Client: The target is a LysR family transcriptional regulator from Streptomyces, possibly just one domain of it: MRDGRADVSVVRLPVDQEGLEVRPLFQEPRVVMVPAEHRLAGRSSVTVTDLAGEHLLQDPDAVPEWRDVAVELRGRRRPDVPVVHQVEEKRELVAAKAGVCVLPLSTATVYTRPDVVALPVEGIGPNEVALAWTASRRSPSSTASRRPRQRL

The starting design is a 65-residue minibinder: GDEEILEFVEAQYEMMSSRIERLKRYIEENGGPNRELIERNIEILKKRRNRYREVYEELKEEFSQ

The two are predicted to dock like this:
């Protein structure tokens, strides 16, 4: 574990880039998780406006596009509803019909359950994903000269 | 070092390939209600796999300079 610790990873932007090399990879679309019985569940995709009357199980500031159209936030400066942080807890609450939740596609596809459906959402911006590694000196040729060969 | 970074990118490429194949087998074996979403996910994963290949080649060239 200790010797296998990578100093390279895939990250979601923005990150504190001090001391890091950062290489953009791709944008990751976000999806909404809804109960399988939800009126929207049969669609191939939805819009952020379609979600305006739904309750979001996460910090509204994490999804500003929804925050800007949300019916439940009209006339209020802050929500009184609890913010749920763990993805599995969000899935359970969606299945219990307590609300909906916007997640990156990669997160939504790691765990599937028959009573929750993930739908693409138009109008909510994607996450930007990048490769990041420790900004140290370039790996010099001396490393290669010390190792006579590397078996594939 | 540079080799570790290239190995990491190659591993990401292989992981995308594995996910793609798993999803393809899933739709071949199951006629579930989420076929269209899964097919869209496969296309996205293919684009990500291609991007990892591109980044691998770019870094390989940069590190050899």
């Amino acid at each position: 574990m200790r010797d296998g610790r990578a100093d390279v990873s895939v990250v979601r932007l923005p990150v504190d880039q001090e001391g890091l090399e950062v290489r953009p990879l791709f944008q990751e679309p976000r999806v909404v998780m809804v109960p399988a019985e939800h009126r929207l569940a049969g669609r191939s995709s939805v819009t952020v406006t379609d979600l305006a009357g739904e309750h979001l199980l996460q910090d509204p500031d994490a999804v500003p596009e929804w925050r800007d159209v949300a019916v439940e936030l009209r006339g209020r400066r802050r929500p009184d509803v609890p913010v749920v942080h763990q993805v599995e807890e969000k899935r359970e609450l969606v299945a219990a019909k307590a609300g909906v939740c916007v997640l990156p596609l990669s997160t939504a596809t790691v765990y599937t359950r028959p009573d929750v459906v993930a739908l693409p959402v138009e109008g909510i911006g994607p996450n930007e994903v990048a490769l990041a590694w420790t900004a140290s000196r370039r790996s010099p040729s001396s490393t290669a000269s010390r190792r006579p060969r590397q078996r594939l | 070092g540079d080799e570790e970074i290239l190995e990491f990118v190659e591993a990401q490429y292989e992981m995308m390939s594995s996910r793609i194949e798993r999803l393809k087998r899933y739709i071949e074996e199951n006629g579930g209600p989420n076929r269209e979403l899964i097919e869209r996910n496969i296309e996205i994963l293919k684009k990500r796999r291609n991007r990892y290949r591109e980044v691998y080649e770019e870094l390989k060239e940069e590190f050899s300079q």

Consultant: Every structure and effect on binding here is a model's prediction, presumably a reasonable guess, but not a measurement.

Client: Ile44, on the binder's second helix, rests against the target's Leu105. Is I44V predicted to compromise binding?

Consultant: No, it matches the starting design, which remains the working design. The shorter valine only grazes Leu105, so a snug fit there seems dispensable.

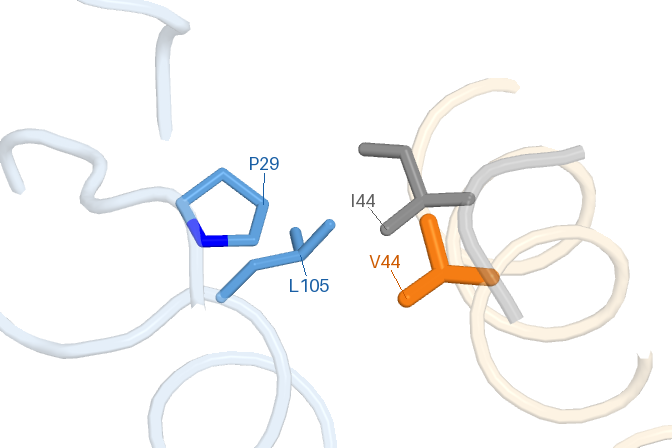
I44V beside the target's Pro29 and Leu105, with the old side chain gray, the new one orange and target residues blue. In every panel, a dashed line is a polar contact in that particular model; the text goes by what most predictions agree on, which may be fewer bonds.

Client: Also on that helix, Arg40 just brushes the target's Pro120. Is R40K with I44M predicted to strengthen or weaken binding?

Consultant: Neither; it stays about the same. Lys40 finds no lasting contact, while Met44 reaches the target's Pro29 as well as Leu105. Neither mutation is kept.

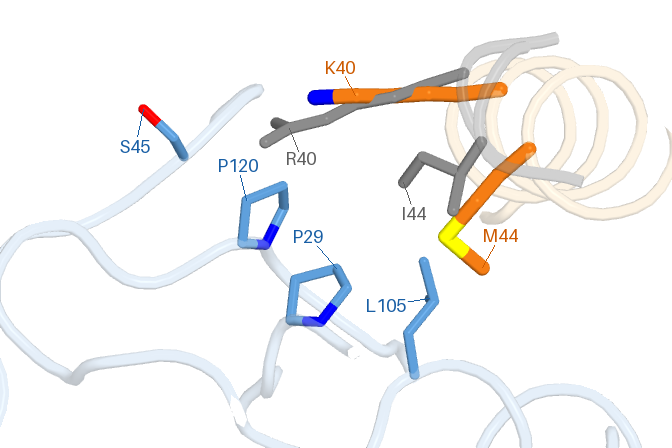
I44M and R40K with the target's Pro29, Leu105 and Pro120.

Client: Val9, on the first helix, sits against the target's Leu131, while Glu36, on the second, has no regular partner. Is V9T with E36Y predicted to bind more strongly?

Consultant: No, it appears comparable and is set aside. The more polar Thr9 hardly meets Leu131, and Tyr36 stays unengaged.

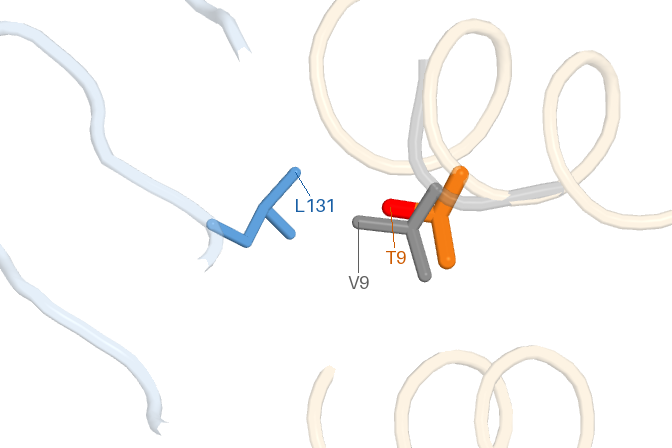
V9T next to the target's Leu131.

Client: Glu4, on the first helix, lies near the target's like-charged Asp7. Glu58, on the second, forms a salt bridge with the target's Arg23. Does E4D with E58D enhance predicted binding?

Consultant: No, it is essentially unaltered, so both glutamates stay. Asp4 skims the target's Arg5, Ala6 and Val8, and Asp58 loses the bridge. Either that bridge matters little, or eased repulsion offsets its loss.

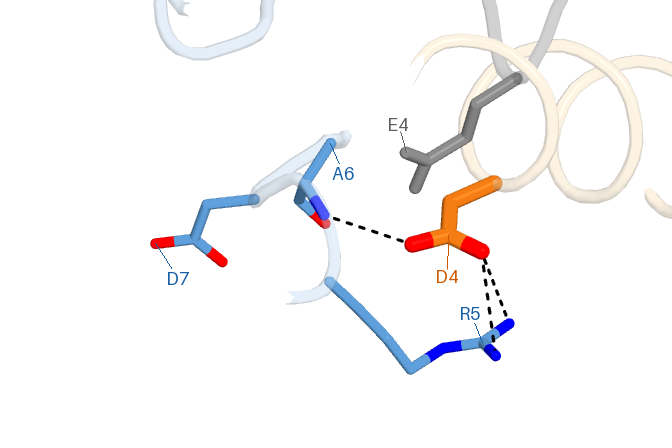
E4D with the target's Arg5, Ala6 and Asp7.

Client: Quick question: does L23K with R40W make the modelled binding better? Leu23, on the first helix, has no stable target contact, and Arg40 only that brush with Pro120.

Consultant: Yes, it goes up, and this becomes the working design. Lys23 hydrogen-bonds to the backbone of the target's Thr109, and Trp40 lies against its Pro29, Leu105 and Pro120. The binder's Ile5 also picks up the target's Ala6. A broad aromatic ring plausibly suits that nonpolar patch, but the mutations arrive together, so neither gets sole credit.

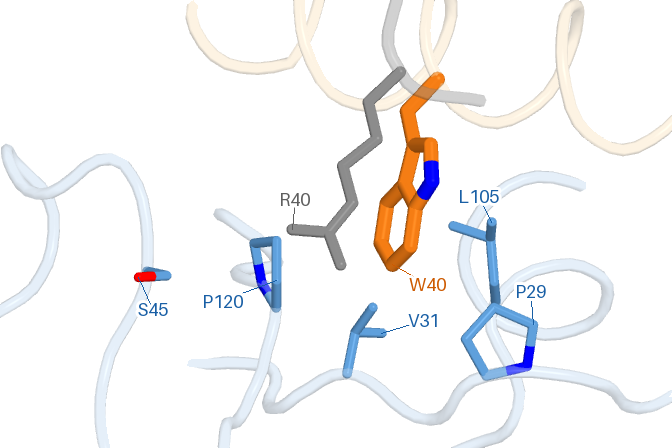
R40W with the target's Pro29, Val31, Leu105 and Pro120.

Client: Val55, on the second helix, nestles against the target's Arg23 and Leu25, near Glu58's salt bridge. Is V55W with E58Y predicted to compromise binding?

Consultant: Yes, severely, so both are discarded. Trp55 keeps those neighbours and adds a hydrogen bond to the target's Pro24 backbone, but Tyr58 has no partner. The binder's Arg51 also leaves the target's Phe26, and Glu4 loses a salt bridge with the target's Arg5. Since the Asp58 variant tolerates losing the Arg23 bridge, I suspect the added bulk.

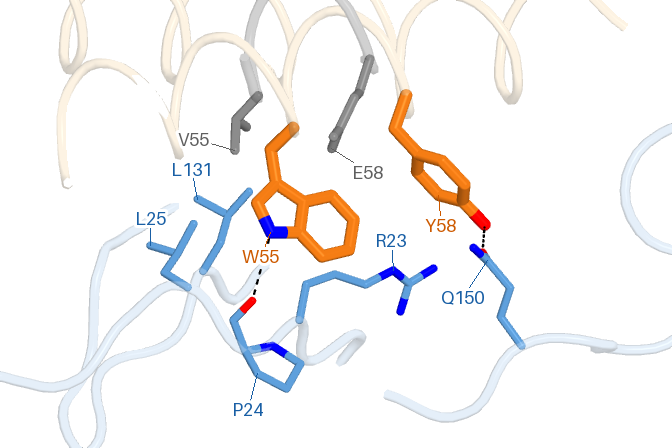
V55W and E58Y with the target's Arg23, Pro24 and Leu25.

Client: Tyr26, on the first helix, hydrogen-bonds to the target's Thr112. Is Y26F predicted to strengthen or weaken binding?

Consultant: Neither, and tyrosine stays. Without the hydroxyl, the ring scarcely reaches Thr112, and Glu4's bridge to Arg5 goes too. Neither interaction looks essential.

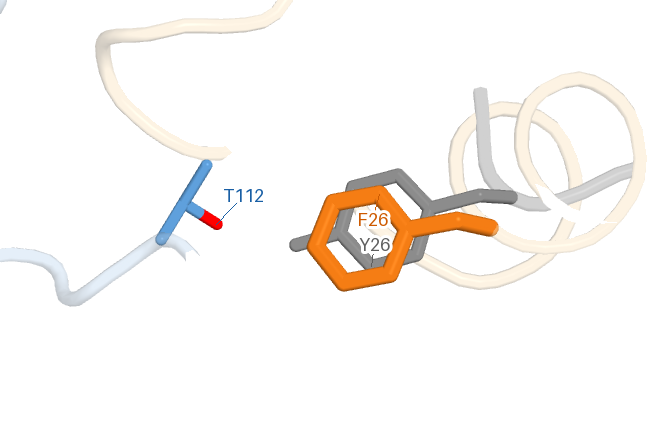
Y26F beside the target's Thr112.

Client: Asn41, on the second helix, touches the target's Leu105 and Thr109 and hydrogen-bonds to the threonine. Is N41E predicted to bind more strongly?

Consultant: Yes, it appears to, and it joins the working design. Glu41 has the same contacts, while the Glu4 bridge and Ile5's contact with Ala6 disappear, so contacts alone don't explain the gain. A carboxylate may accept the hydrogen bond better, and glutamate generally favors helices more than asparagine does.

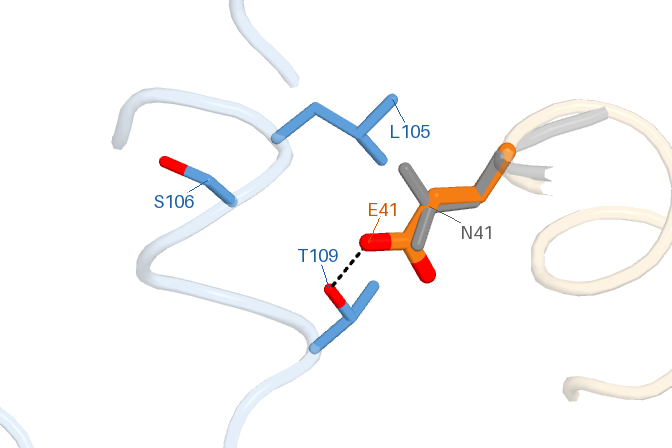
N41E with the target's Leu105, Ser106 and Thr109.

Client: Glu62, near the second helix's end, forms a salt bridge with the target's Arg23. Does E62Y enhance predicted binding when E41S also replaces Thr109's hydrogen-bond partner?

Consultant: No, it reduces it, and the working design stands. Ser41 still touches Leu105 and Thr109 but makes no hydrogen bond, and Tyr62 engages nothing steadily. Nearby packing also rearranges. Losing either polar link could be responsible.

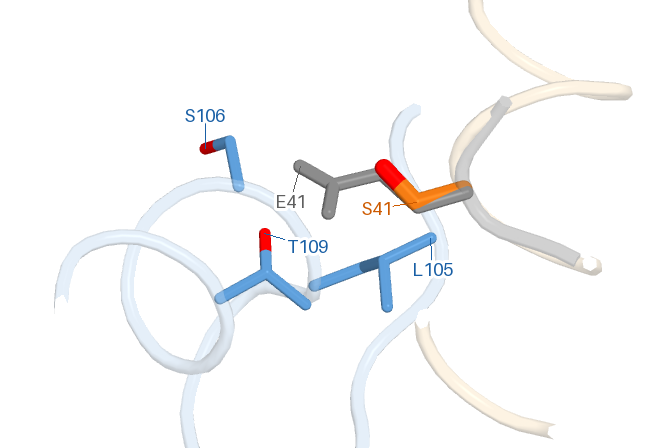
E41S with the target's Leu105, Ser106 and Thr109.

Client: Tyr13, on the first helix, has no consistent target contact. Does Y13H, together with Y26F at the Thr112 hydrogen bond, improve modelled binding?

Consultant: No, it stays about the same, and neither is adopted. His13 is equally uninvolved, and Phe26 again only grazes Thr112, reinforcing the impression that the hydroxyl is optional.

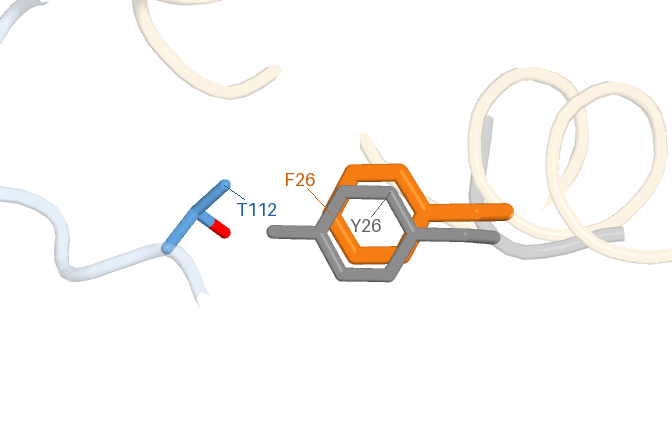
Y26F near the target's Thr112.

Client: Asn34, in the loop between the helices, hydrogen-bonds to the backbone of the target's Val116 and Ala118. Is N34F predicted to compromise binding?

Consultant: Yes, so asparagine stays. Phe34 leans on the target's Thr112, but its ring cannot replace those hydrogen bonds. The binder's neighbouring Pro33 also loses the target's Pro114 and Val117. The small amide probably helps seat the loop.

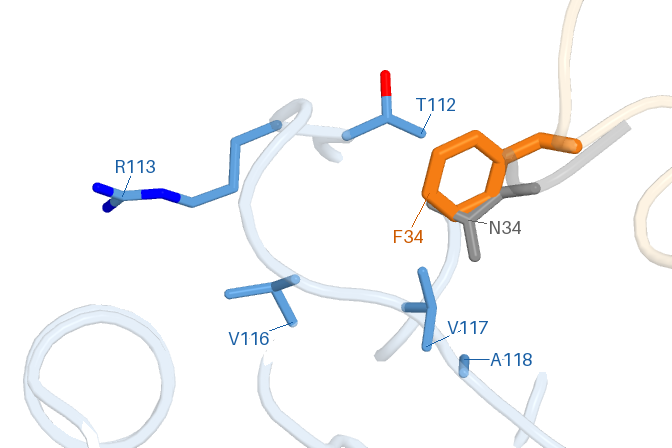
N34F with the target's Thr112, Val116, Val117 and Ala118.

Client: Trp40 covers Pro29, Leu105 and Pro120. Arg51, also on the second helix, lies along the target's Leu25 and hydrogen-bonds to the backbone of Pro24 and Leu25. Is W40R with R51A predicted to strengthen or weaken binding?

Consultant: To weaken it greatly, so both are rejected. Arg40 retains only Pro120, and Ala51 makes just glancing contact with Leu25 and Phe26, without hydrogen bonds. The binder's Asn34 loses its bond to Ala118 too. Two anchors seem to go at once, and their shares can't be separated.

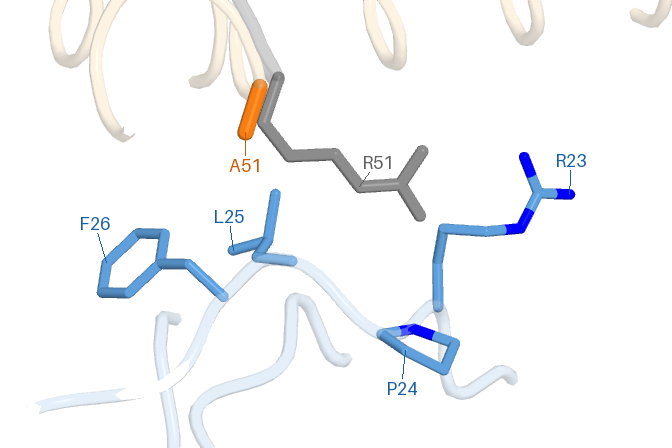
R51A with the target's Arg23, Pro24, Leu25 and Phe26.

Client: Glu4 now only skims the target's Val8, while Leu59, on the second helix, presses against its Trp133. Is E4Y with L59D predicted to bind more strongly?

Consultant: No, it appears weaker and is dropped. Tyr4 settles against the target's Arg5 and Val8. Asp59 abandons Trp133 to pair with the target's Arg23, which loses its bridge to Glu62. Giving up nonpolar packing merely to swap salt bridges is a plausible cost, though Tyr4 may contribute.

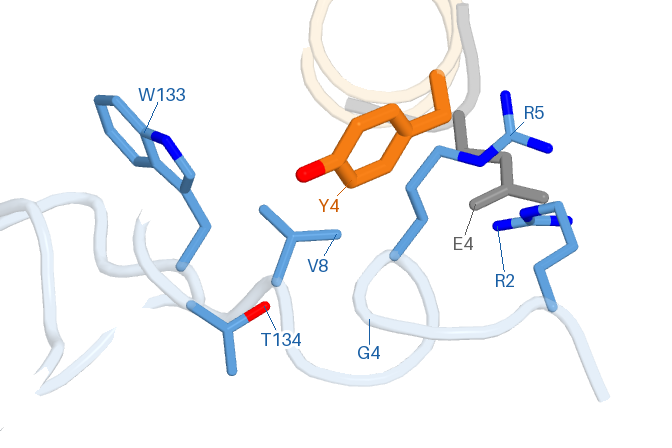
E4Y with the target's Arg5, Val8 and Trp133.

Client: Leu45, on the second helix, makes no sustained target contact. Does L45H enhance predicted binding?

Consultant: No, it reduces it, and the working design is unchanged. His45 doesn't engage the target either, and the only new contact is a hydrogen bond from Glu4 to the target's Ala6 backbone. That leaves the drop unexplained; perhaps leucine helps support the binder's own fold.

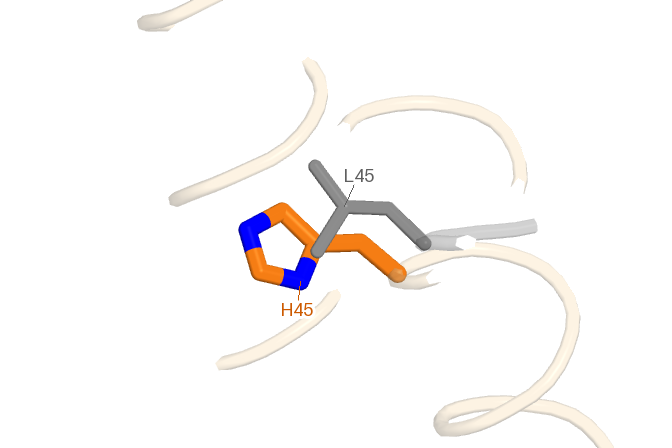
L45H, with no target residue near enough to be drawn.

Client: Met15, on the first helix, has no steady partner, and Glu62 pairs with the target's Arg23. Does M15Y with E62D make modelled binding better?

Consultant: No, it stays level, and neither is carried forward. Tyr15 gains no lasting contact, Asp62 preserves the salt bridge, and the binder's Phe63 reaches the target's Trp133. Either acid seems to serve at position 62.

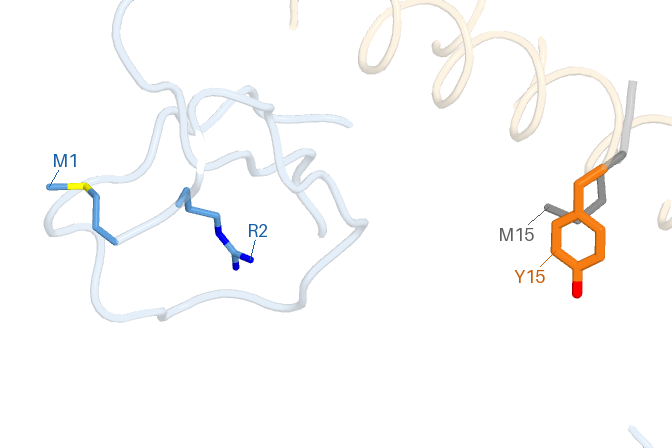
M15Y with the target's Met1 and Arg2.

Client: Arg48, on the second helix, lies against the target's Phe26, a turn from the unengaged Leu45. Is L45H with R48M predicted to compromise binding?

Consultant: No, it's an improvement, and both enter the working design. Met48 contacts the target's Phe26 and Glu28, while His45 lightly touches its Leu105, Ser106 and Thr109. The binder shifts position: its Arg19 now hydrogen-bonds to the Ser106 backbone and meets the target's Val110, Tyr26 trades its Thr112 hydrogen bond for packing, and Pro33 loses Pro114 and Val117.

Because L45H alone is predicted to hurt, R48M makes the difference, perhaps by placing a flexible, nonpolar chain against Phe26. Whether it needs His45 is unknown.

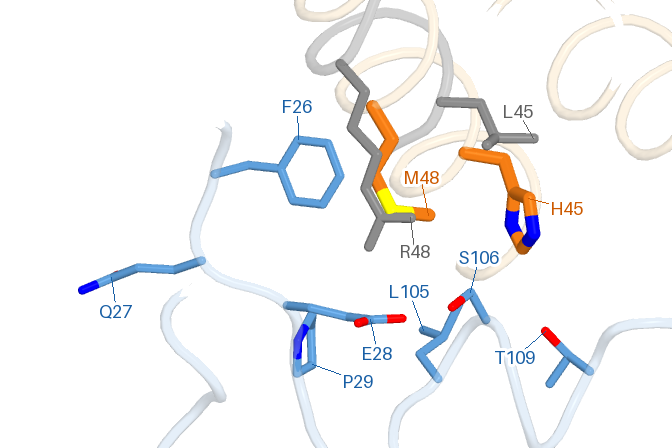
R48M and L45H with the target's Phe26, Glu28, Leu105, Ser106 and Thr109.

Client: Which design comes out best overall?

Consultant: The one carrying L23K, R40W, N41E, L45H and R48M, with a confidently modelled interface and predicted binding far better than the start: GDEEILEFVEAQYEMMSSRIERKKRYIEENGGPNRELIEWEIEIHKKMRNRYREVYEELKEEFSQ

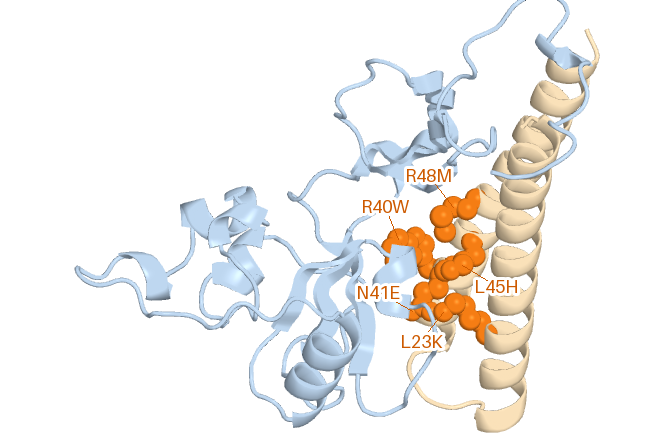
The final complex, with the target pale blue, the binder pale orange and side chains differing from the start as orange spheres.

Client: So what does this target want from a binder?

Consultant: The predictions favor nonpolar packing supported by hydrogen bonds to the target's backbone. On the binder's second helix, that means a large aromatic at 40 over Pro29, Val31, Leu105 and Pro120, methionine at 48 against Phe26, compact valine at 55 by Leu25, and leucine at 59 against Trp133. The binder's Ile5, Phe8 and Tyr52 add packing on the target's strands, though no variant tests them.

For polar contacts, they favor the binder's Arg51 at the Pro24 and Leu25 backbone, Lys23 and Glu41 by Thr109, Asn34 in the loop, and an acid at 62 facing the target's Arg23. Several of these preferences rest on paired mutations, and binder positions 9, 13, 15, 26, 36 and 44 look tolerant of the changes tried.

They argue against bulky aromatics at 34 or at 55 and 58 together, stripping Trp40 and Arg51, probably a charge at 59, and His45 without Met48. New contacts alone are a poor guide, since several variants gain some and are still predicted to bind worse.